Editing a Nanobody Against PaaZ

The surface that this nanobody covered on bifunctional protein PaaZ from Eubacteriales consisted mostly of loops, with a few residues from strands and a helix. It offered prolines and other small nonpolar groups for packing, interspersed with histidines and acidic side chains. All structures and outcomes here were computed rather than measured, and each change in binding reflects how a structure prediction model scored that mutant's interface.

Target sequence, possibly one domain of the protein: MVKSASRTITEADIVNFSALTWDHNPLHTNEEFAKTTPHGERIAHGALTFAYSVGLMNMLRRGEGTVIAYAGINVKYTAPVHPGDTIHCVCTVTDKKETKKADRGLIFQKVDVVNQNGVTVVEEECTLMVRRMPAQ

Starting nanobody: EVQLVESGGGLVQPGGSLRLSCAASGFTFDDYAMSWVRQAPGKGLEWVSYIEPGSSRINYADSVKGRFTISRDNSKNTLYLQMNSLRAEDTASYYCARFDVGLDDYDVWGQGTLVTVSS

The predicted pose of the binder on its target:
Amino acid sequence: MVKSASRTITEADIVNFSALTWDHNPLHTNEEFAKTTPHGERIAHGALTFAYSVGLMNMLRRGEGTVIAYAGINVKYTAPVHPGDTIHCVCTVTDKKETKKADRGLIFQKVDVVNQNGVTVVEEECTLMVRRMPAQ
Amino acid sequence: EVQLVESGGGLVQPGGSLRLSCAASGFTFDDYAMSWVRQAPGKGLEWVSYIEPGSSRINYADSVKGRFTISRDNSKNTLYLQMNSLRAEDTASYYCARFDVGLDDYDVWGQGTLVTVSS
């Protein structure tokens, strides 16, 4: 089990993600609307939090091999993320498999994205294809 | 199956108290924000109260602030609404609902429990 660095999600992150992705749902973009919702303010896109977790995980990786690709990811969004929340990832390797090519393998990981209160905001099941070092 | 089941509704006099429960099953209750929403006879839905996991954020509609208290017991997978100083205008069917961040909306609802405030 390994933990990533932490990152605070800001209003600017939410604004920029909305502009980048064209996801302009009023829950993320319209504060007067968001004030009338149970959340009481804008919340981050679930997808923003997932995207930021990829960056945090990339910073964490220790070089057992170069990641070639995400072969697959299952993502479940659970609790809302508010402006000012700080997130980090908790990663557990759950399996490793050989491929037909000796220069690469598969790593299976469970990743929980967790806020400052210990609440899981995203659950991920990741399959990574990684490059192997040749035997010397 | 994901399910929410409300209970605890009934007939109560003005000024009285009542406690609603919502039993959750089929999902990791601890991880989800939850709300109570009510519908008075012949009216639309009115949001009442909201609670995030870990009870880190709690909000109330202005109409119930100071009188109603939302809480959760994650060990029992149960959401609660304590209703005090009940008024006739609190008469409604009360629903619990789970917020889905991926949908940006409430995706699972109970069938409701009727609260009638009347002399």
């Amino acid at each position: 089990m390994v933990k990533s660095a932490s990152r605070t999600i800001t209003e600017a992150d939410i604004v920029n993600f909305s502009a980048l992705t064209w996801d302009h749902n009023p829950l993320h973009t319209n504060e007067e609307f968001a004030k009338t919702t149970p959340h009481g303010e804008r919340i981050a896109h679930g997808a923003l939090t997932f995207a930021y977790s990829v960056g945090l995980m990339n910073m964490l990786r220790r070089g057992e091999g170069t990641v070639i690709a995400y072969a697959g990811i299952n993502v479940k969004y659970t609790a809302p993320v508010h402006p000012g929340d700080t997130i980090h990832c908790v990663c557990t390797v759950t399996d490793k498999k050989e491929t037909k090519k000796a220069d690469r393998g598969l790593i299976f990981q469970k990743v929980d994205v967790v806020n400052q209160n210990g609440v899981t905001v995203v659950e991920e099941e990741c399959t990574l294809m990684v490059r192997r070092m040749p035997a010397q | 199956e994901v399910q929410l089941v409300e209970s605890g509704g009934g007939l109560v006099q003005p000024g009285g108290s009542l406690r609603l429960s919502c039993a959750a099953s089929g999902f990791t209750f601890d991880d989800y924000a939850m709300s109570w929403v009510r519908q008075a006879p012949g009216k639309g839905l009115e949001w009442v109260s909201y609670i995030e996991p870990g009870s880190s954020r709690i909000n109330y509609a202005d109409s119930v602030k100071g009188r109603f208290t939302i809480s959760r017991d994650n060990s029992k997978n149960t959401l609660y609404l304590q209703m005090n100083s009940l008024r006739a205008e609190d008469t409604a069917s009360y629903y619990c609902a789970r917020f889905d961040v991926g949908l940006d909306d409430y995706d699972v609802w109970g069938q409701g429990t009727l609260v009638t405030v009347s002399s």

Residues are numbered sequentially along each chain, without an antibody numbering scheme. Each mutant was made from and compared with the incumbent, the best design up to that point.

Mutant 1. The edits were serine 56 to arginine, glycine 102 to proline and aspartate 104 to glutamate. Ser56 had grazed target Asn117 and Gly102 target Tyr77, while Asp104 had packed against target Leu27 and hydrogen-bonded to His28, near the like charge of Asp23. Predicted binding was greatly reduced. No reliable pose emerged, and no single edit could be blamed.

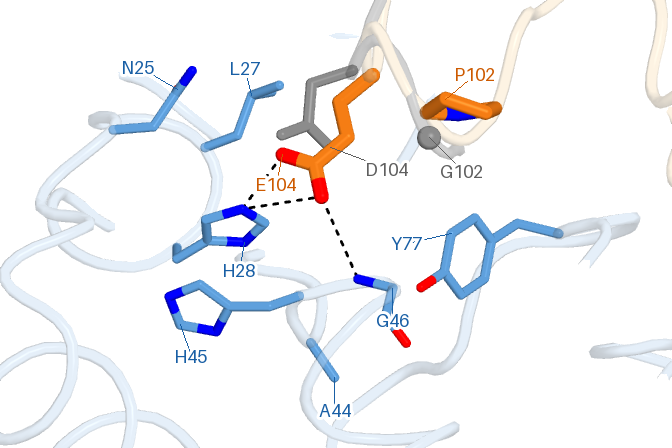
Aspartate 104 to glutamate and glycine 102 to proline near target Leu27, His28 and Tyr77, with old side chains gray, new ones orange and target residues blue. Dashes in these pictures mark polar contacts in a single prediction; only those that persist from model to model count as bonds in the text.

Mutant 2. Tyrosine 50 to alanine was paired with valine 101 to histidine. Tyr50 had rested against target Pro38 and His39, hydrogen-bonding to the latter, and Val101 against target Tyr77, Ala79 and Pro80. The pair came out far behind in the prediction. The binder's placement was uncertain, but losing the ring or putting a larger, polar group on a nonpolar patch could each have spoiled the packing.

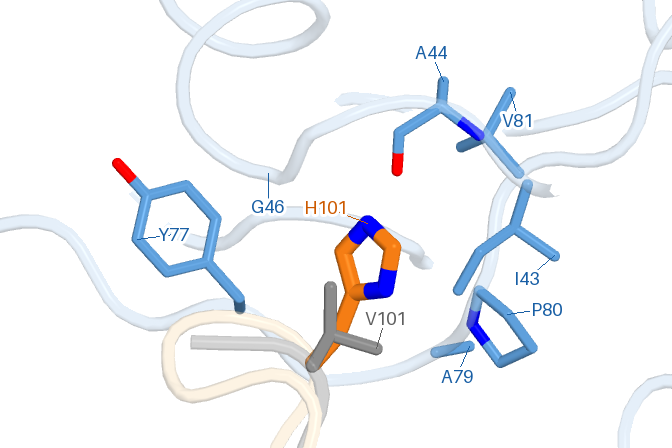
Valine 101 to histidine beside target Tyr77, Ala79 and Pro80.

Mutant 3. The sole edit, glutamate 52 to aspartate, shortened a CDR2 side chain that had lain against target His82 and hydrogen-bonded to it. It was expected to reduce affinity sharply, and it gave no dependable pose. Because the charge was preserved, reach probably mattered here.

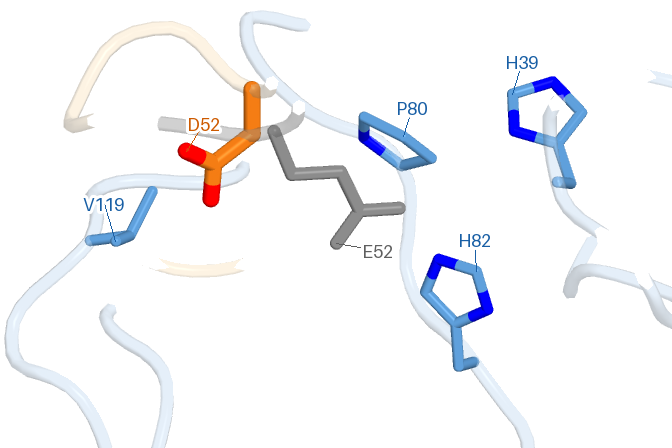
Glutamate 52 to aspartate near target Pro80 and His82.

Mutant 4. Alanine 33 to proline accompanied phenylalanine 99 to tyrosine. Both old residues had touched target Pro80, and Phe99 had also met target His39 and Ile43. The mutant was inferior by the score. With no trustworthy pose, the effects of the proline ring and the added hydroxyl could not be separated.

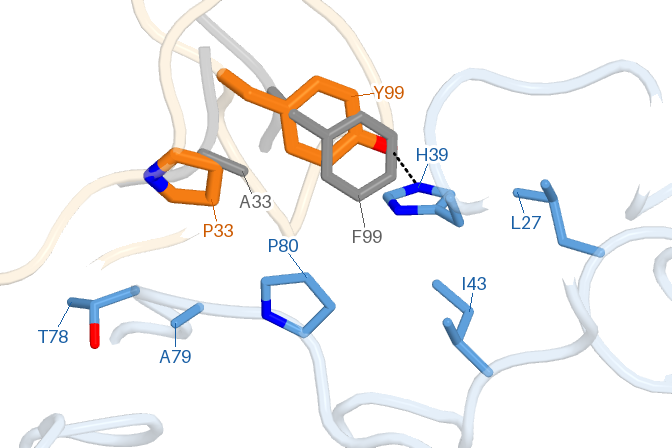
Alanine 33 to proline and phenylalanine 99 to tyrosine with target His39, Ile43 and Pro80.

Mutant 5. This mutant combined tyrosine 32 to glutamate, glycine 102 to alanine and aspartate 104 to histidine. Tyr32 had leaned on target Thr78, Gly102 had brushed target Tyr77, and Asp104 had engaged target Leu27 and His28. Predicted binding was much reduced. The modelled complex was too uncertain to show why.

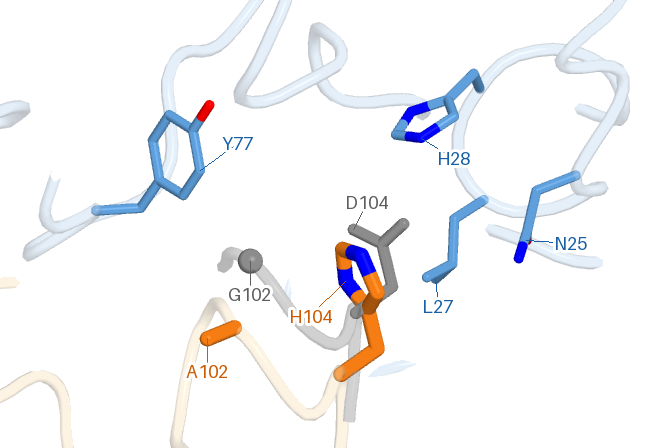
Aspartate 104 to histidine and glycine 102 to alanine near target Leu27, His28 and Tyr77.

Mutant 6. Tyrosine 50 to proline, serine 56 to arginine and aspartate 104 to isoleucine came together. On the target, Tyr50 had contacted Pro38 and His39, Ser56 had just reached Asn117, and Asp104 had met Leu27 and His28. By the score, the result was far inferior. No pose could be trusted, although proline may have distorted the binder's strand, and an isoleucine side chain cannot hydrogen-bond.

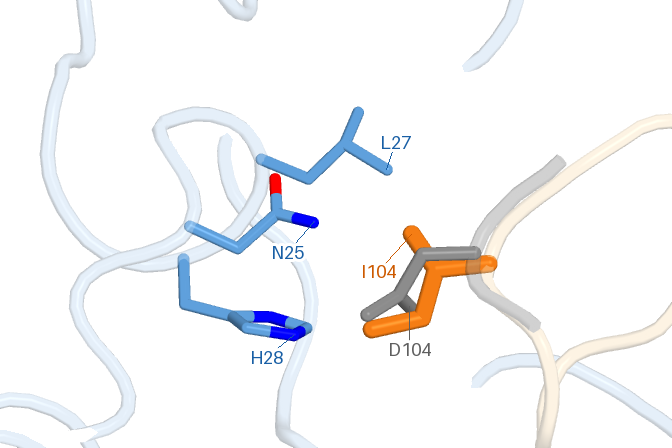
Aspartate 104 to isoleucine, laid onto the incumbent's pose, beside target Leu27 and His28.

Mutant 7. The edits were aspartate 31 to glycine, tyrosine 32 to lysine and tyrosine 50 to phenylalanine. Both CDR1 residues had packed against target Thr78, and Asp31 had made a backbone hydrogen bond with target Ala79 while lying near target Glu123. Tyr50 had covered target Pro38 and hydrogen-bonded to His39. Predicted binding was improved, and this mutant replaced the starting design as the incumbent. Gly31 only skimmed Thr78, Lys32 had no steady contact, and Phe50 stayed on Pro38. Elsewhere, Glu52 gained target Pro80, Val101 gained target Thr78 and Asp104 now hydrogen-bonded to target His39, while Ala33 lost target Pro80 and Phe99 lost both that residue and Ile43. Relief of repulsion from Glu123 may have helped, but no edit was isolated.

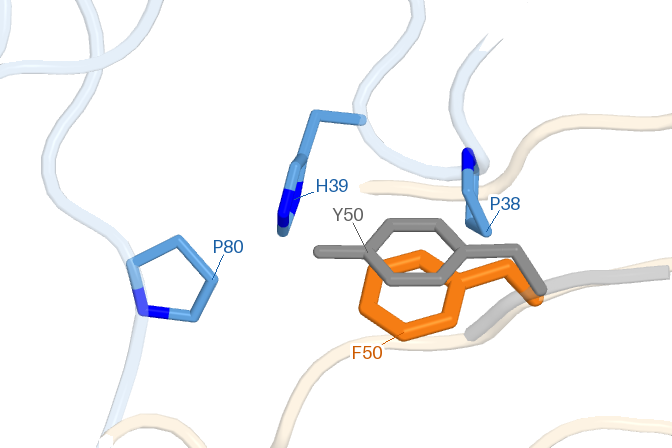
Tyrosine 50 to phenylalanine with target Pro38, His39 and Pro80.

Mutant 8. Arginine 57 to proline joined glycine 102 to threonine and aspartate 104 to glutamate. Arg57 had lain on target His82 and formed a salt bridge with Asp85. Gly102 had lightly touched target Tyr77, and Asp104 had engaged target Leu27 and His39. The mutant fell far behind in the prediction, without a credible pose. Loss of the salt bridge was one plausible cause, and crowding in CDR3 another.

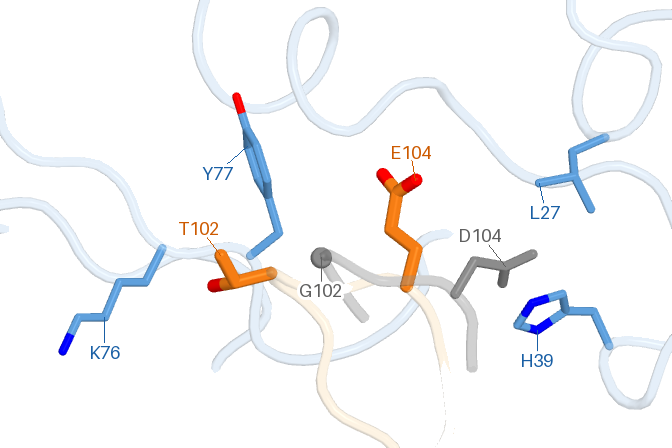
Aspartate 104 to glutamate and glycine 102 to threonine, laid onto the incumbent's pose, near target Leu27, His39 and Tyr77.

Mutant 9. Glycine 54 to leucine added a side chain where CDR2 had scarcely reached target Val119. The edit was expected to enhance affinity and was carried forward. Leu54 packed against Val119, suggesting that it buried nonpolar surface that glycine had left exposed.

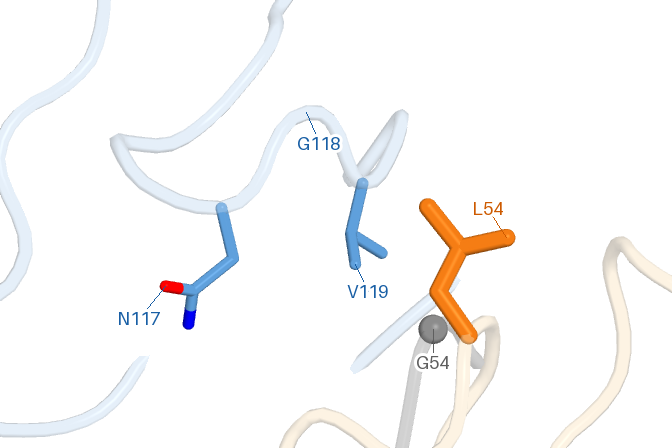
Glycine 54 to leucine beside target Asn117, Gly118 and Val119.

Mutant 10. Proline 53 to isoleucine was combined with arginine 57 to glutamine. Pro53 had sat against target Ala79 and Val119, and Arg57 against target His82 and Asp85. Predicted binding was severely reduced, and the binder could not be placed reliably. Neutral glutamine cannot form the salt bridge, and removing proline may also have loosened CDR2.

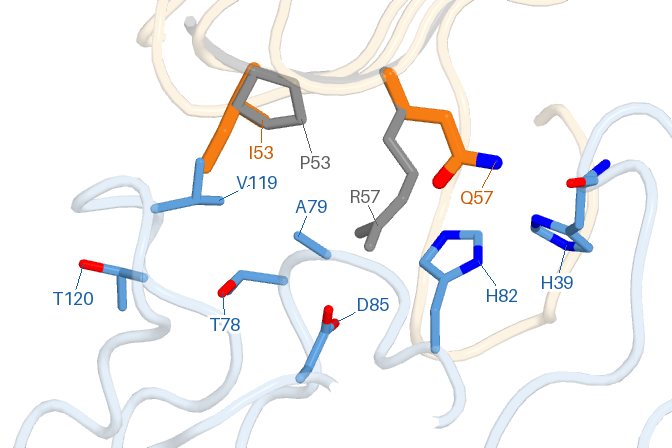
Proline 53 to isoleucine and arginine 57 to glutamine, laid onto the incumbent's pose, with target Ala79, His82, Asp85 and Val119.

Mutant 11. Glutamate 52 to aspartate was paired with serine 56 to phenylalanine. Glu52 had packed against target Pro80 and hydrogen-bonded to His82, while Ser56 by now rested on target Asn117. The score rated the pair far inferior. Phe56 kept the Asn117 contact, but Asp52 lost both partners and merely grazed target Val119. Given mutant 3, the shorter acid was the likelier cause.

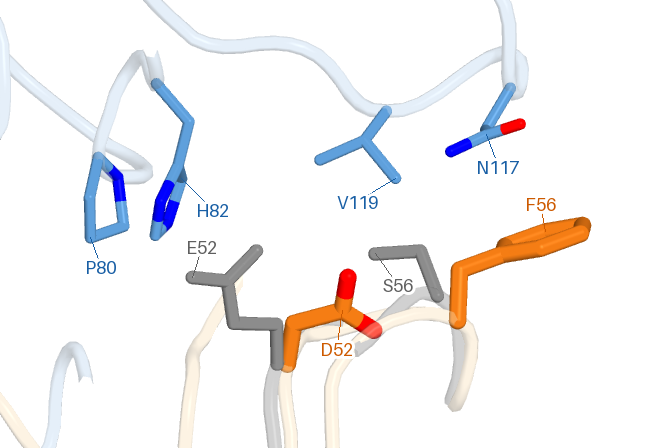
Glutamate 52 to aspartate and serine 56 to phenylalanine near target Pro80, His82 and Asn117.

Mutant 12. Alanine 33 to proline and leucine 103 to serine altered two residues that lacked steady target contacts in the incumbent. The mutant came out ahead in the prediction, and both edits were kept. Pro33 lightly touched target Thr78, Ala79 and Pro80, while Ser103 found no lasting partner. Such faint contacts explained little, though a stiffer CDR1 or a less hydrophobic CDR3 might have contributed.

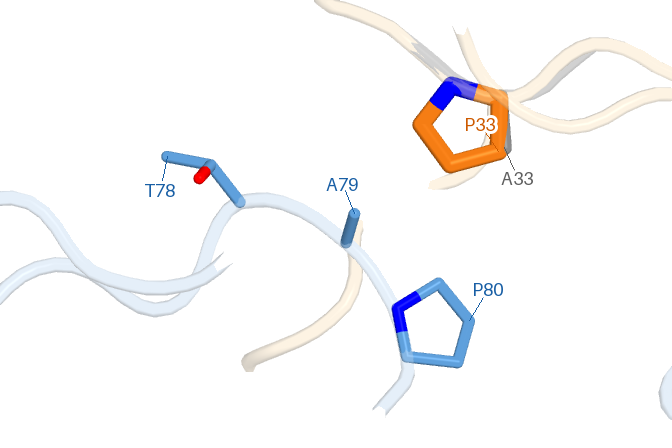
Alanine 33 to proline beside target Thr78, Ala79 and Pro80.

Mutant 13. Aspartate 104 to tyrosine replaced the CDR3 residue that had touched target Leu27 and hydrogen-bonded to His39. Predicted binding was reduced. Tyr104 spread across target Leu27, His28 and Ile43 and hydrogen-bonded to His28. The broader contact apparently did not compensate for losing the small acid and its bond to His39.

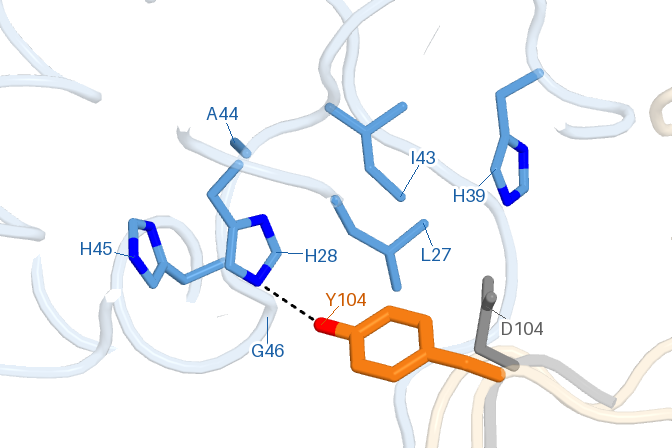
Aspartate 104 to tyrosine among target Leu27, His28, His39 and Ile43.

Mutant 14. Phenylalanine 29 to valine shrank a CDR1 residue with no persistent target contact. Predicted binding was essentially unchanged, and the incumbent kept Phe29. Val29 also stayed clear of the target, which probably explained the indifference.

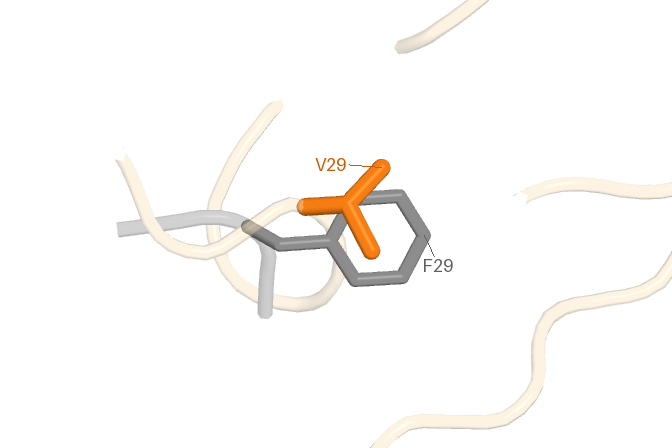
Phenylalanine 29 to valine, with no target residue close enough to draw.

Mutant 15. Glycine 31 to aspartate came with phenylalanine 99 to tyrosine. Gly31 had skimmed target Thr78, and Phe99 had leaned on target His39. Together the edits were expected to reduce affinity. Tyr99 kept its packing and added a hydrogen bond to His39, but Asp31 again lay near target Glu123. Repulsion was a plausible cause, although Tyr99, also present in mutant 4, could not be excluded.

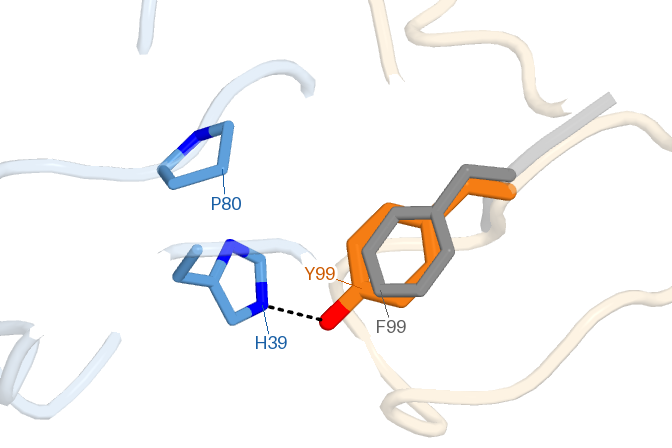
Phenylalanine 99 to tyrosine beside target His39 and Pro80.

Mutant 16. Glutamate 52 to serine put a small, neutral residue where the binder had touched target Pro80 and hydrogen-bonded to His82. It came out far behind in the prediction and yielded no convincing pose. Serine, like aspartate, was probably too short to reach His82.

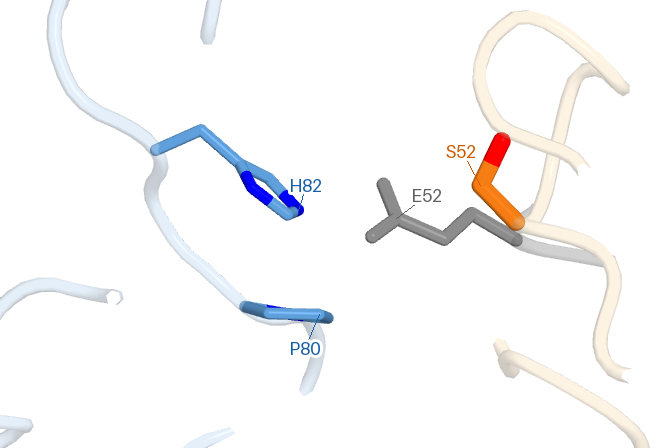
Glutamate 52 to serine near target Pro80 and His82.

The best design overall was mutant 12, whose predicted binding was greatly improved over the start. It carried Gly31, Lys32 and Phe50 from mutant 7, Leu54 from mutant 9, and its own Pro33 and Ser103.

Final nanobody: EVQLVESGGGLVQPGGSLRLSCAASGFTFDGKPMSWVRQAPGKGLEWVSFIEPLSSRINYADSVKGRFTISRDNSKNTLYLQMNSLRAEDTASYYCARFDVGSDDYDVWGQGTLVTVSS

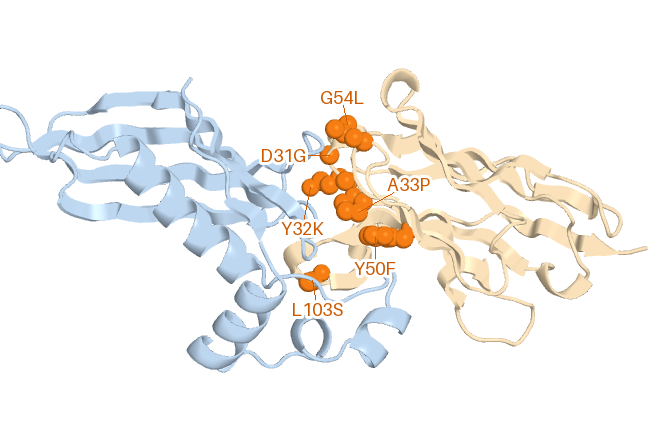
The final complex, with the target pale blue, the binder pale orange and side chains that differ from the start as orange spheres.

Against this target, the predictions favored a CDR2 with long, charged side chains: Glu52 reaching target Pro80 and His82, and Arg57 pairing with target Asp85. Around them they favored nonpolar packing, with Phe50 on target Pro38 and His39, Pro53 on target Ala79 and Val119, and Leu54 on that same valine. Binder Trp47 covered target Pro38, and Asn59 hydrogen-bonded to the target backbone there, though neither was edited. In CDR3, the favored design placed aromatic Phe99 on target His39, compact Val101 on target Tyr77, Thr78 and Ala79, and the short acid Asp104 against target Leu27 and His39.

The clearest edits to avoid, by the score, were shortening binder residue 52 and placing tyrosine at 104. Combined edits argued less directly against an acid at 31, losing the aromatic ring at 50, tyrosine at 99, and replacing Pro53, Arg57, Val101 or Gly102.